A minibinder against Csm3 from Succinivibrio

Covering a patch of nonpolar side chains is a different chemical problem from pairing with the polar groups around it, and this site posed both. The target was the CRISPR/Cas-associated protein Csm3, from group 7 of the RAMP superfamily, in Succinivibrio. Its site combined helices and strands rich in leucine and valine with acidic side chains and exposed backbone. All structures and binding effects here were predicted by computation, not measured.

The target sequence, possibly a single domain of the protein: MRSKLTVTFLSDWQISSGIGDGYLADSMLVRNDKGLPYIPGRALKGALREGAWILSKSGRKDLKDALDLFFGTGKDNRKDNPKENHSGITYIRSAQLPEALTSLLPKDRGACEGVISDLTCNRIQTALEDDQVKDGSLRSAECGIPGLVFESELEIDSTGLKVSDEWIKQYFTAVCATVKSMGANRSRGLGNCEILINGEKPQKITLPKEVEALV

The starting binder, with 66 residues and three helices: MKRYKDLSPEERERLLREVQKEFFGIPPDDPEFDRRFRENLSPAERERLKRKIDRFVEKFFDFVLS

In silico complex, binder last:
């Protein structure tokens, strides 16, 4: 099963490498080979797993089993026998700016720096973190601007599952709708986002029909 | 193919809106733009965002069509 994911940030957002440039910011956004900001697949999968974890608290056994099946083991369900831990059957590509336009840009990281500079801004991180400024610890962080559309692909190995592709799509629609933010400093209002599967914006979160077994 | 500088103002405006829509979903001059961001961005922040989008789109065109 394959589906398109889109991520749009509704506020400034920060998904960073932790390495600054020494002049403009103490931490920088992760960038691809063209120097464009992007969302690593592991970060996107982690955000979706958090949404799936929230759904697993519903009291439905099938949603608890779905968290493990699709996203694998995490801190919440790690097994004592490490051979029983697994990464799940959900494969998520890094989310990139739209290829239809970015394909026009050269692969040289530095070639489009002047063009890209308006897609980012720098924020004073200490002013965003608490009510009080810590002495000698003012830091700046590179953030992405709101409004950018990032495109990804979700792939699920549905071989041997007892649930239909429609059940899986409804599940992931609910998971996507549950995610409200990702990245750093979410408690400070950064990283508010909207994640859509196949461009569908649900009016409300609708769970798939309860089933006795996924496999 | 026409160079960017050879486009009429009308042709330029249409292409700019197409790039805005592709990268941002809705153009900054769409009435829905402010509604989309008003819960997360102040009026001043929304105006700053619109200016950044406009500058990016202009520079993107100049870069790819030069």
């Amino acid at each position: 099963m394959r589906s398109k994911l889109t991520v749009t940030f509704l506020s400034d957002w920060q998904i960073s490498s932790g390495i600054g440039d020494g002049y403009l910011a103490d931490s920088m956004l992760v960038r691809n080979d063209k120097g464009l900001p992007y969302i690593p697949g592991r970060a996107l999968k982690g955000a979706l797993r958090e949404g799936a974890w929230i759904l697993s608290k519903s009291g439905r056994k099938d949603l608890k089993d779905a968290l493990d099946l699709f996203f694998g083991t995490g801190k919440d369900n790690r097994k004592d026998n490490p051979k029983e831990n697994h990464s799940g059957i959900t494969y998520i590509r890094s989310a990139q700016l739209p290829e239809a336009l970015t394909s026009l840009l050269p692969k040289d990281r530095g070639a489009c720096e002047g063009v890209i500079s308006d897609l980012t801004c720098n924020r004073i991180q200490t002013a965003l973190e608490d009510d009080q400024v810590k002495d000698g610890s003012l830091r700046s962080a590179e953030c992405g601007i709101p409004g950018l559309v990032f495109e990804s692909e979700l792939e699920i190995d549905s071989t041997g599952l007892k649930v239909s592709d429609e059940w899986i799509k409804q599940y992931f629609t609910a998971v996507c709708a549950t995610v409200k933010s990702m990245g750093a400093n979410r408690s400070r209002g950064l990283g508010n986002c909207e994640i859509l599967i196949n461009g569908e914006k649900p009016q409300k979160i609708t769970l798939p029909k309860e089933v006795e077994a996924l496999v | 193919m026409k160079r960017y500088k050879d486009l009429s103002p009308e042709e330029r405006e249409r292409l700019l809106r197409e790039v805005q829509k592709e990268f941002f979903g809705i153009p900054p001059d769409d009435p829905e733009f402010d509604r989309r961001f008003r819960e997360n961005l102040s009026p001043a922040e929304r105006e700053r965002l619109k200016r950044k989008i406009d500058r990016f789109v202009e520079k993107f065109f100049d870069f790819v069509l030069s």

Each mutant was made from, and compared with, the best design so far, called the parent sequence.

The first mutant changed glutamate 22 to isoleucine in the binder's first helix. Glu22 had rested against target Pro98 and Leu101, with its negative charge near target Glu151. The replacement was predicted to be advantageous, and this mutant became the parent sequence. Ile22 kept the proline and leucine contacts without the charge. The gain probably came from removing a repulsion and giving nonpolar neighbors a nonpolar partner.

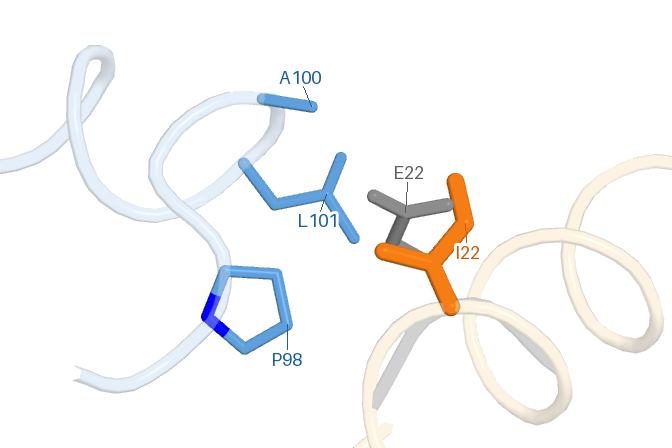
Glutamate 22 to isoleucine beside target Pro98, Ala100 and Leu101, with the old side chain gray, the new one orange and target residues blue. Throughout, dashed lines are the polar contacts of just the one model drawn; some don't hold up in repeat predictions, and the text doesn't count them.

In the third helix, a mutant changed lysine 52 to arginine. In the parent sequence, Lys52 had only grazed target Asp118, Thr120 and Ile145. Predicted affinity was about the same, so lysine stayed. Arg52 hydrogen-bonded to the backbone of target Asp118 and Thr120 and leaned on Ile145. Such bonds replace bonds to water, which may explain why they brought no clear benefit.

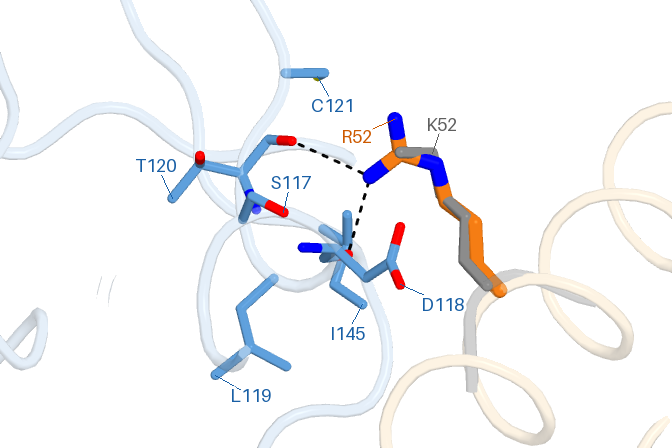
Lysine 52 to arginine, with target Asp118, Thr120, Ile145 and their neighbors.

Changing arginine 35 to glutamate reversed a charge in the second helix, where Arg35 had made no lasting contact with the target. This was predicted to be tolerated, but was not carried forward. Glu35 also stayed clear of the target, so the sign of the charge seemed to matter little.

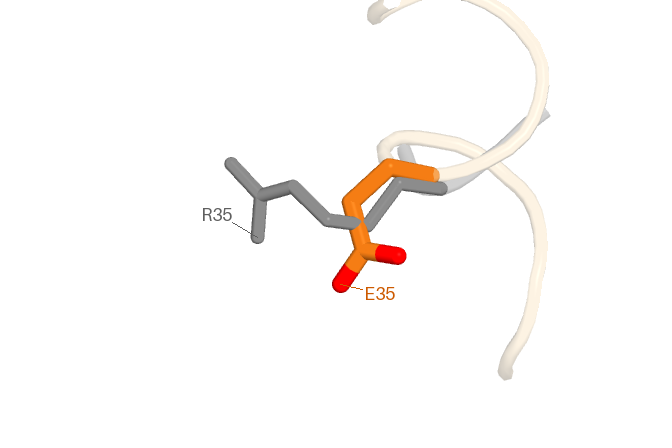
Arginine 35 to glutamate, with no target residue near enough to draw.

Another mutant changed alanine 44 to glycine in the third helix. Ala44 had no steady partner on the target. The mutant scored level with the parent sequence, which was retained. Gly44 made no steady contact either. Glycine often destabilizes helices, but any such cost did not show here.

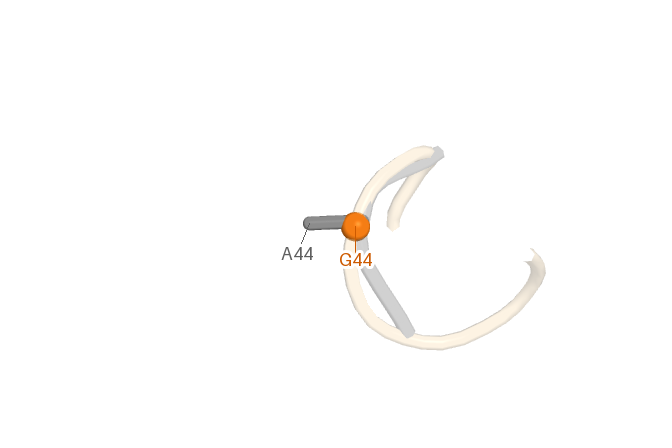
Alanine 44 to glycine, with no target residue within drawing range.

Two replacements then came together, phenylalanine 23 to tyrosine and asparagine 40 to glycine. Phe23, in the first helix, had lain against target Pro98, Leu101 and Thr102 and formed a backbone-to-backbone hydrogen bond with Val149. Asn40, in a loop, had touched target Leu10 and Ser11 and hydrogen-bonded to Asn192. Predicted affinity was far lower, and the pair was discarded. Tyr23 kept the backbone bond but lost target Thr102, while Gly40 lost all steady contact. Either the added hydroxyl in a largely nonpolar setting or the missing amide could have been responsible.

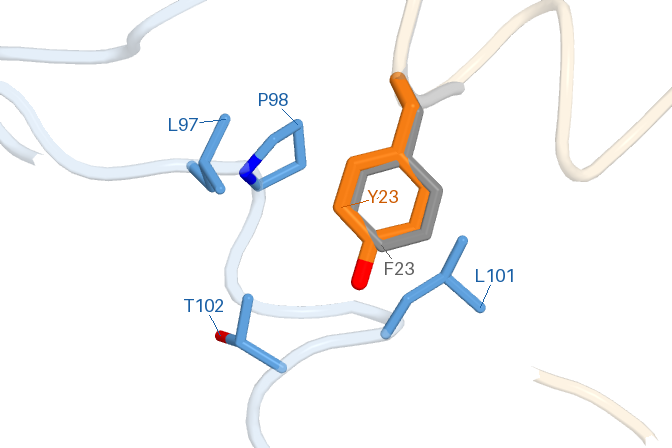
Phenylalanine 23 to tyrosine among target Leu97, Pro98, Leu101 and Thr102.

The next mutant changed phenylalanine 56 to valine and lysine 59 to isoleucine, both in the third helix. Phe56 had covered target Val115, Ile116 and Leu119. Lys59 had lain along target Val115, hydrogen-bonded to Ser117 and the Gly114 backbone, and formed a salt bridge with Asp118. This mutant scored far below the parent sequence and was dropped. Val56 reached only target Asp118 and Leu119, and Ile59 merely brushed Asp118. Valine has much less reach than phenylalanine, and isoleucine has no amino group to offer polar partners, so both may have contributed.

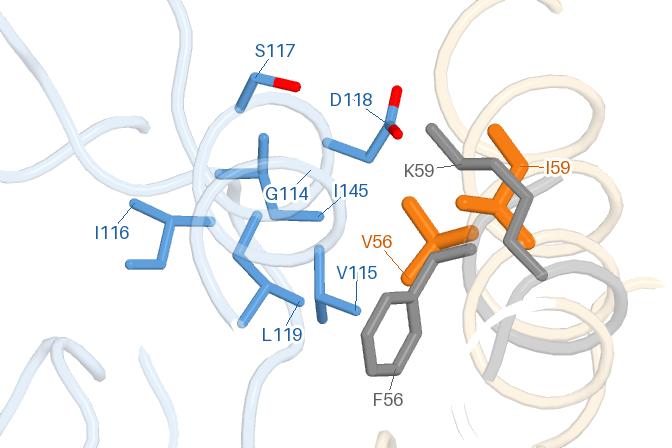
Lysine 59 to isoleucine and phenylalanine 56 to valine, with target Gly114 through Leu119 and Ile145.

On the same helix, leucine 49 to threonine was combined with phenylalanine 63 to leucine. Leu49 had touched target Ile145 and Pro146, and Phe63 had nestled among target Leu105, Pro106, Ala111, Cys112 and Val115. The combination was inferior by the score and was not kept. Thr49 lost target Ile145, and Leu63 lost Leu105 and Ala111. New salt bridges, from binder Glu45 to target Arg123 and binder Arg48 to target Asp12, apparently did not make up for the thinner nonpolar coverage.

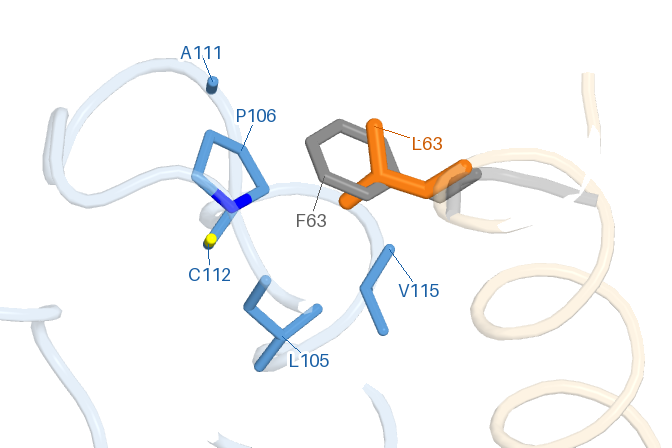
Phenylalanine 63 to leucine near target Leu105, Pro106, Ala111, Cys112 and Val115.

A further mutant changed phenylalanine 24 to leucine and phenylalanine 37 to glutamate. From the first helix, Phe24 had met target Ile145, Gly147 and Leu148. From the second, Phe37 had met target Leu10, Pro146 and Gly147. The pair was predicted to be severely damaging, and the parent sequence stood. Leu24 retained only target Gly147, and Glu37 had no steady contact. Glycine leaves its backbone open for a flat ring to lie on, and losing both rings probably uncovered this stretch, although their separate costs were unknown.

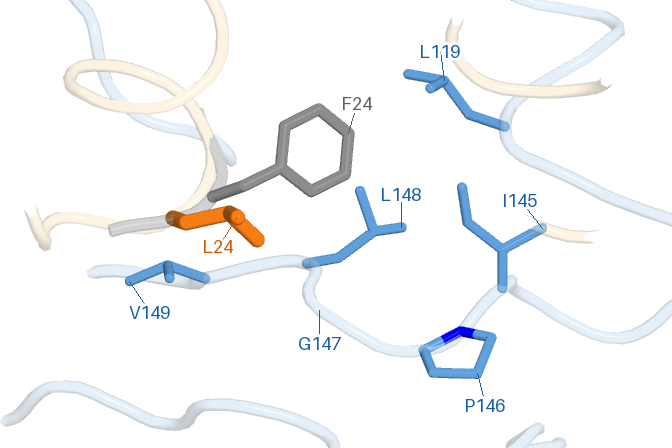
Phenylalanine 24 to leucine, with target Leu119 and Ile145 through Val149.

Leucine 49 to serine was tested alone, again altering the binder side chain that had rested on target Ile145 and Pro146. Predicted affinity was lower, so leucine remained. Like threonine before it, Ser49 touched target Pro146 but not Ile145. This suggested that the position needed a nonpolar side chain long enough to span both.

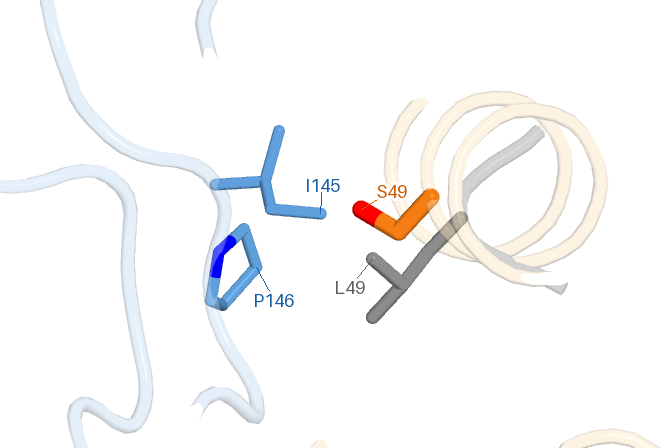
Leucine 49 to serine beside target Ile145 and Pro146.

Phenylalanine 24 to serine was then paired with leucine 41 to phenylalanine. Phe24 had covered target Ile145, Gly147 and Leu148, while the binder's loop residue Leu41 had touched target Pro146. The mutant was greatly inferior by the score and was set aside. Ser24 made only a glancing contact with target Val149, whereas Phe41 still met Pro146. The lost ring at position 24 was the likelier cause, in keeping with the earlier leucine mutant, but neither mutant isolated it.

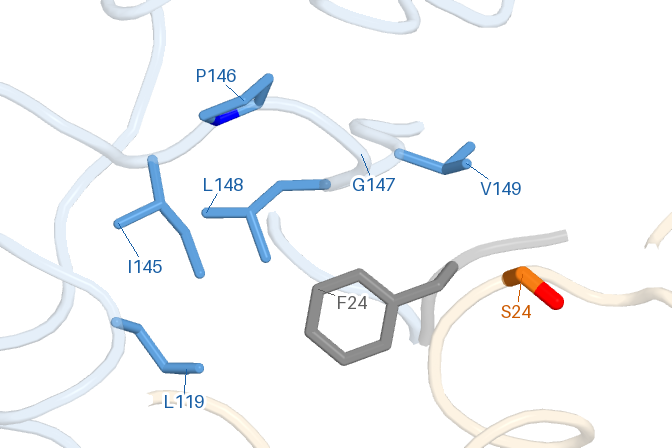
Phenylalanine 24 to serine, with target Leu119 and Ile145 through Val149.

Another mutant combined isoleucine 22 to glutamate with asparagine 40 to glycine. Ile22 had lain on target Pro98 and Leu101, and Asn40 had engaged target Leu10, Ser11 and Asn192. The result scored well below the parent sequence, by a large margin, and was rejected. Glu22 again brought its charge near target Glu151, and Gly40 again had no steady partner. The drop was larger than the original gain from isoleucine, suggesting that losing Asn40 carried a cost of its own.

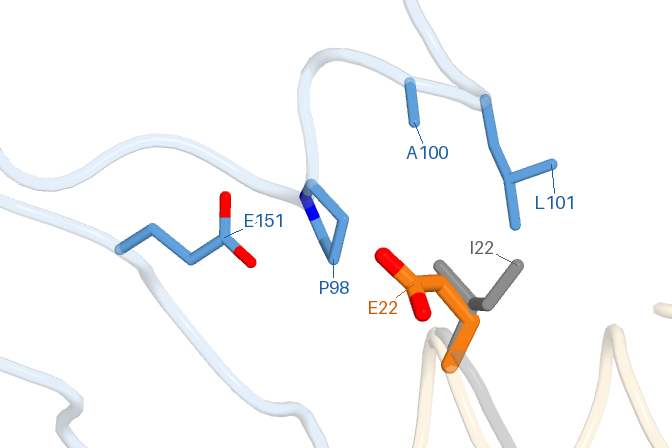
Isoleucine 22 to glutamate near target Pro98, Ala100, Leu101 and Glu151.

In the third helix, a mutant changed phenylalanine 60 to isoleucine. The ring had sat among target Leu101, Leu105 and Val115. This single replacement was predicted to be highly damaging and was not adopted. Ile60 touched target Leu104 and Val115 but lost Leu101 and Leu105, and the binder's first helix gave up some contacts while gaining others. Being hydrophobic was apparently not enough, since the shorter, branched side chain could not bridge the same residues.

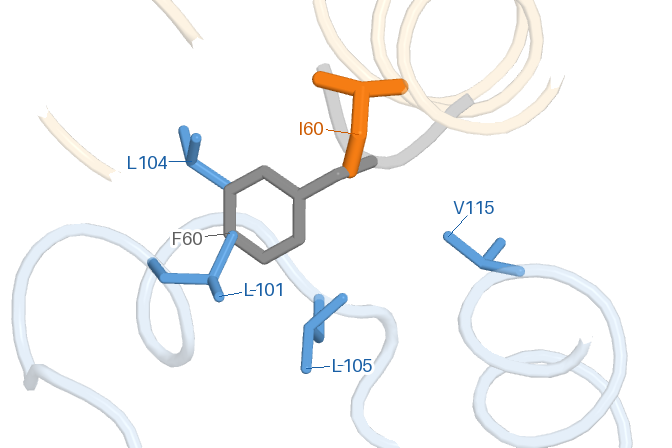
Phenylalanine 60 to isoleucine among target Leu101, Leu104, Leu105 and Val115.

The following mutant changed phenylalanine 23 to methionine and phenylalanine 61 to leucine. Phe23 had touched target Pro98, Leu101 and Thr102 and bonded to the Val149 backbone, while Phe61, in the third helix, had no steady target contact. Predicted affinity was higher, and this mutant became the parent sequence with both replacements. Met23 kept the backbone bond and exchanged target Thr102 for Leu97, and binder Phe60 gained target Leu104. Leu61 stayed off the target. Flexible, nonpolar methionine may have fitted better than a rigid ring, but an indirect effect of Leu61 could not be excluded.

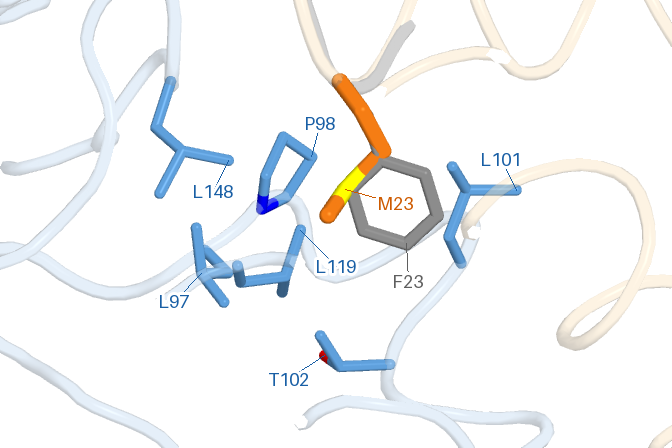
Phenylalanine 23 to methionine, with target Leu97, Pro98, Leu101, Thr102, Leu119 and Leu148.

In the second helix, arginine 36 to histidine accompanied phenylalanine 37 to isoleucine. Arg36 had touched target Thr8 and formed a salt bridge with Glu194, and Phe37 had covered target Leu10, Pro146 and Gly147. The mutant scored far below the new parent sequence and went no further. His36 touched only target Leu10, and Ile37 scarcely reached Leu10 and Pro146. Histidine is shorter than arginine and mostly uncharged, so the loss plausibly reflected the broken salt bridge, the missing ring, or both.

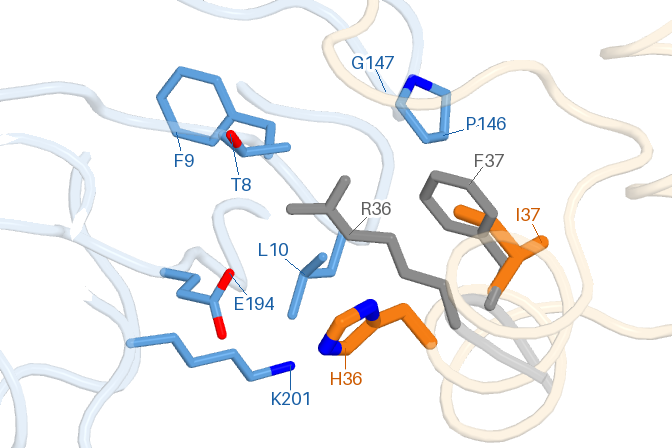
Phenylalanine 37 to isoleucine and arginine 36 to histidine, with target Thr8, Leu10, Pro146, Gly147, Glu194 and their neighbors.

A mutant in the loop after the first helix changed proline 27 to asparagine. Pro27 had made no steady target contact. The replacement was predicted to be damaging, so proline stayed. Asn27 made no steady contact either, and the small shifts elsewhere did not clearly explain the result. Proline may have helped hold the loop in shape.

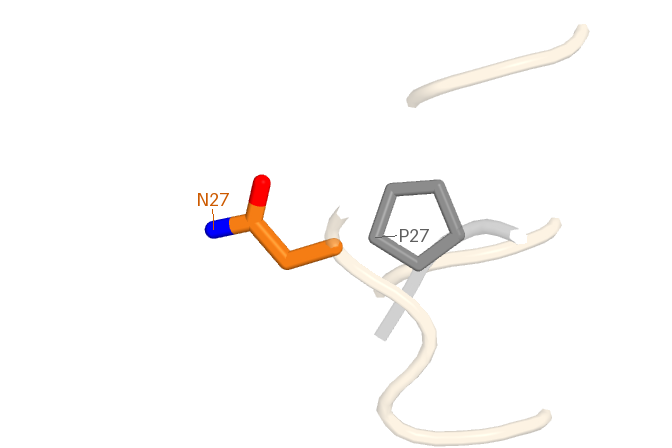
Proline 27 to asparagine, with no target residue close enough to show.

Back in the first helix, a mutant changed valine 19 to leucine. Val19 had touched target Leu101. Predicted affinity was lower, and the parent sequence was kept. Although larger, Leu19 had no steady target contact. Binder Ile22 also lost target Leu101, and binder Met23 lost target Leu97 and Pro98, suggesting that the extra bulk disturbed how the helix sat.

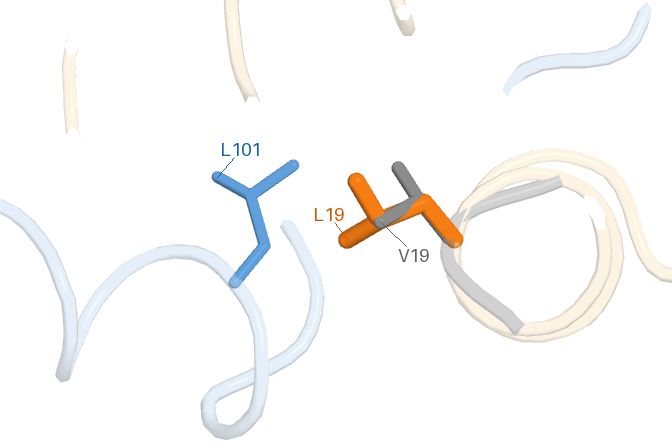
Valine 19 to leucine beside target Leu101.

The best design overall carried glutamate 22 to isoleucine, phenylalanine 23 to methionine and phenylalanine 61 to leucine. It scored far above the starting binder, and its interface was predicted with confidence.

The final sequence: MKRYKDLSPEERERLLREVQKIMFGIPPDDPEFDRRFRENLSPAERERLKRKIDRFVEKFLDFVLS

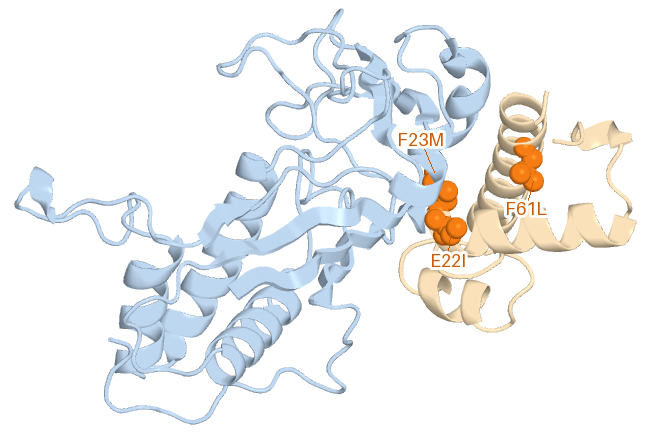
The final complex, with the target pale blue, the binder pale orange and side chains that differ from the start as orange spheres.

For this target, the predictions favored closely fitted nonpolar side chains. Around target Leu97, Pro98 and Leu101, they favored binder Val19, Ile22 and Met23, the last tested only alongside Leu61. Binder Phe60 spanned the target's helical leucines and Val115, and binder Leu49 spanned target Ile145 and Pro146. The predictions also favored keeping binder Phe24 and Phe37 over target Gly147, and binder Phe56 and Phe63 around target Val115, though that evidence came from paired replacements.

With the same caveat, they favored retaining binder Arg36 opposite target Glu194, binder Asn40 opposite target Asn192, and binder Lys59 opposite target Ser117 and Asp118. They disfavored a negative charge at binder position 22, extra bulk at 19, small polar residues at 49, isoleucine in place of the ring at 60, and asparagine in place of the loop proline at 27.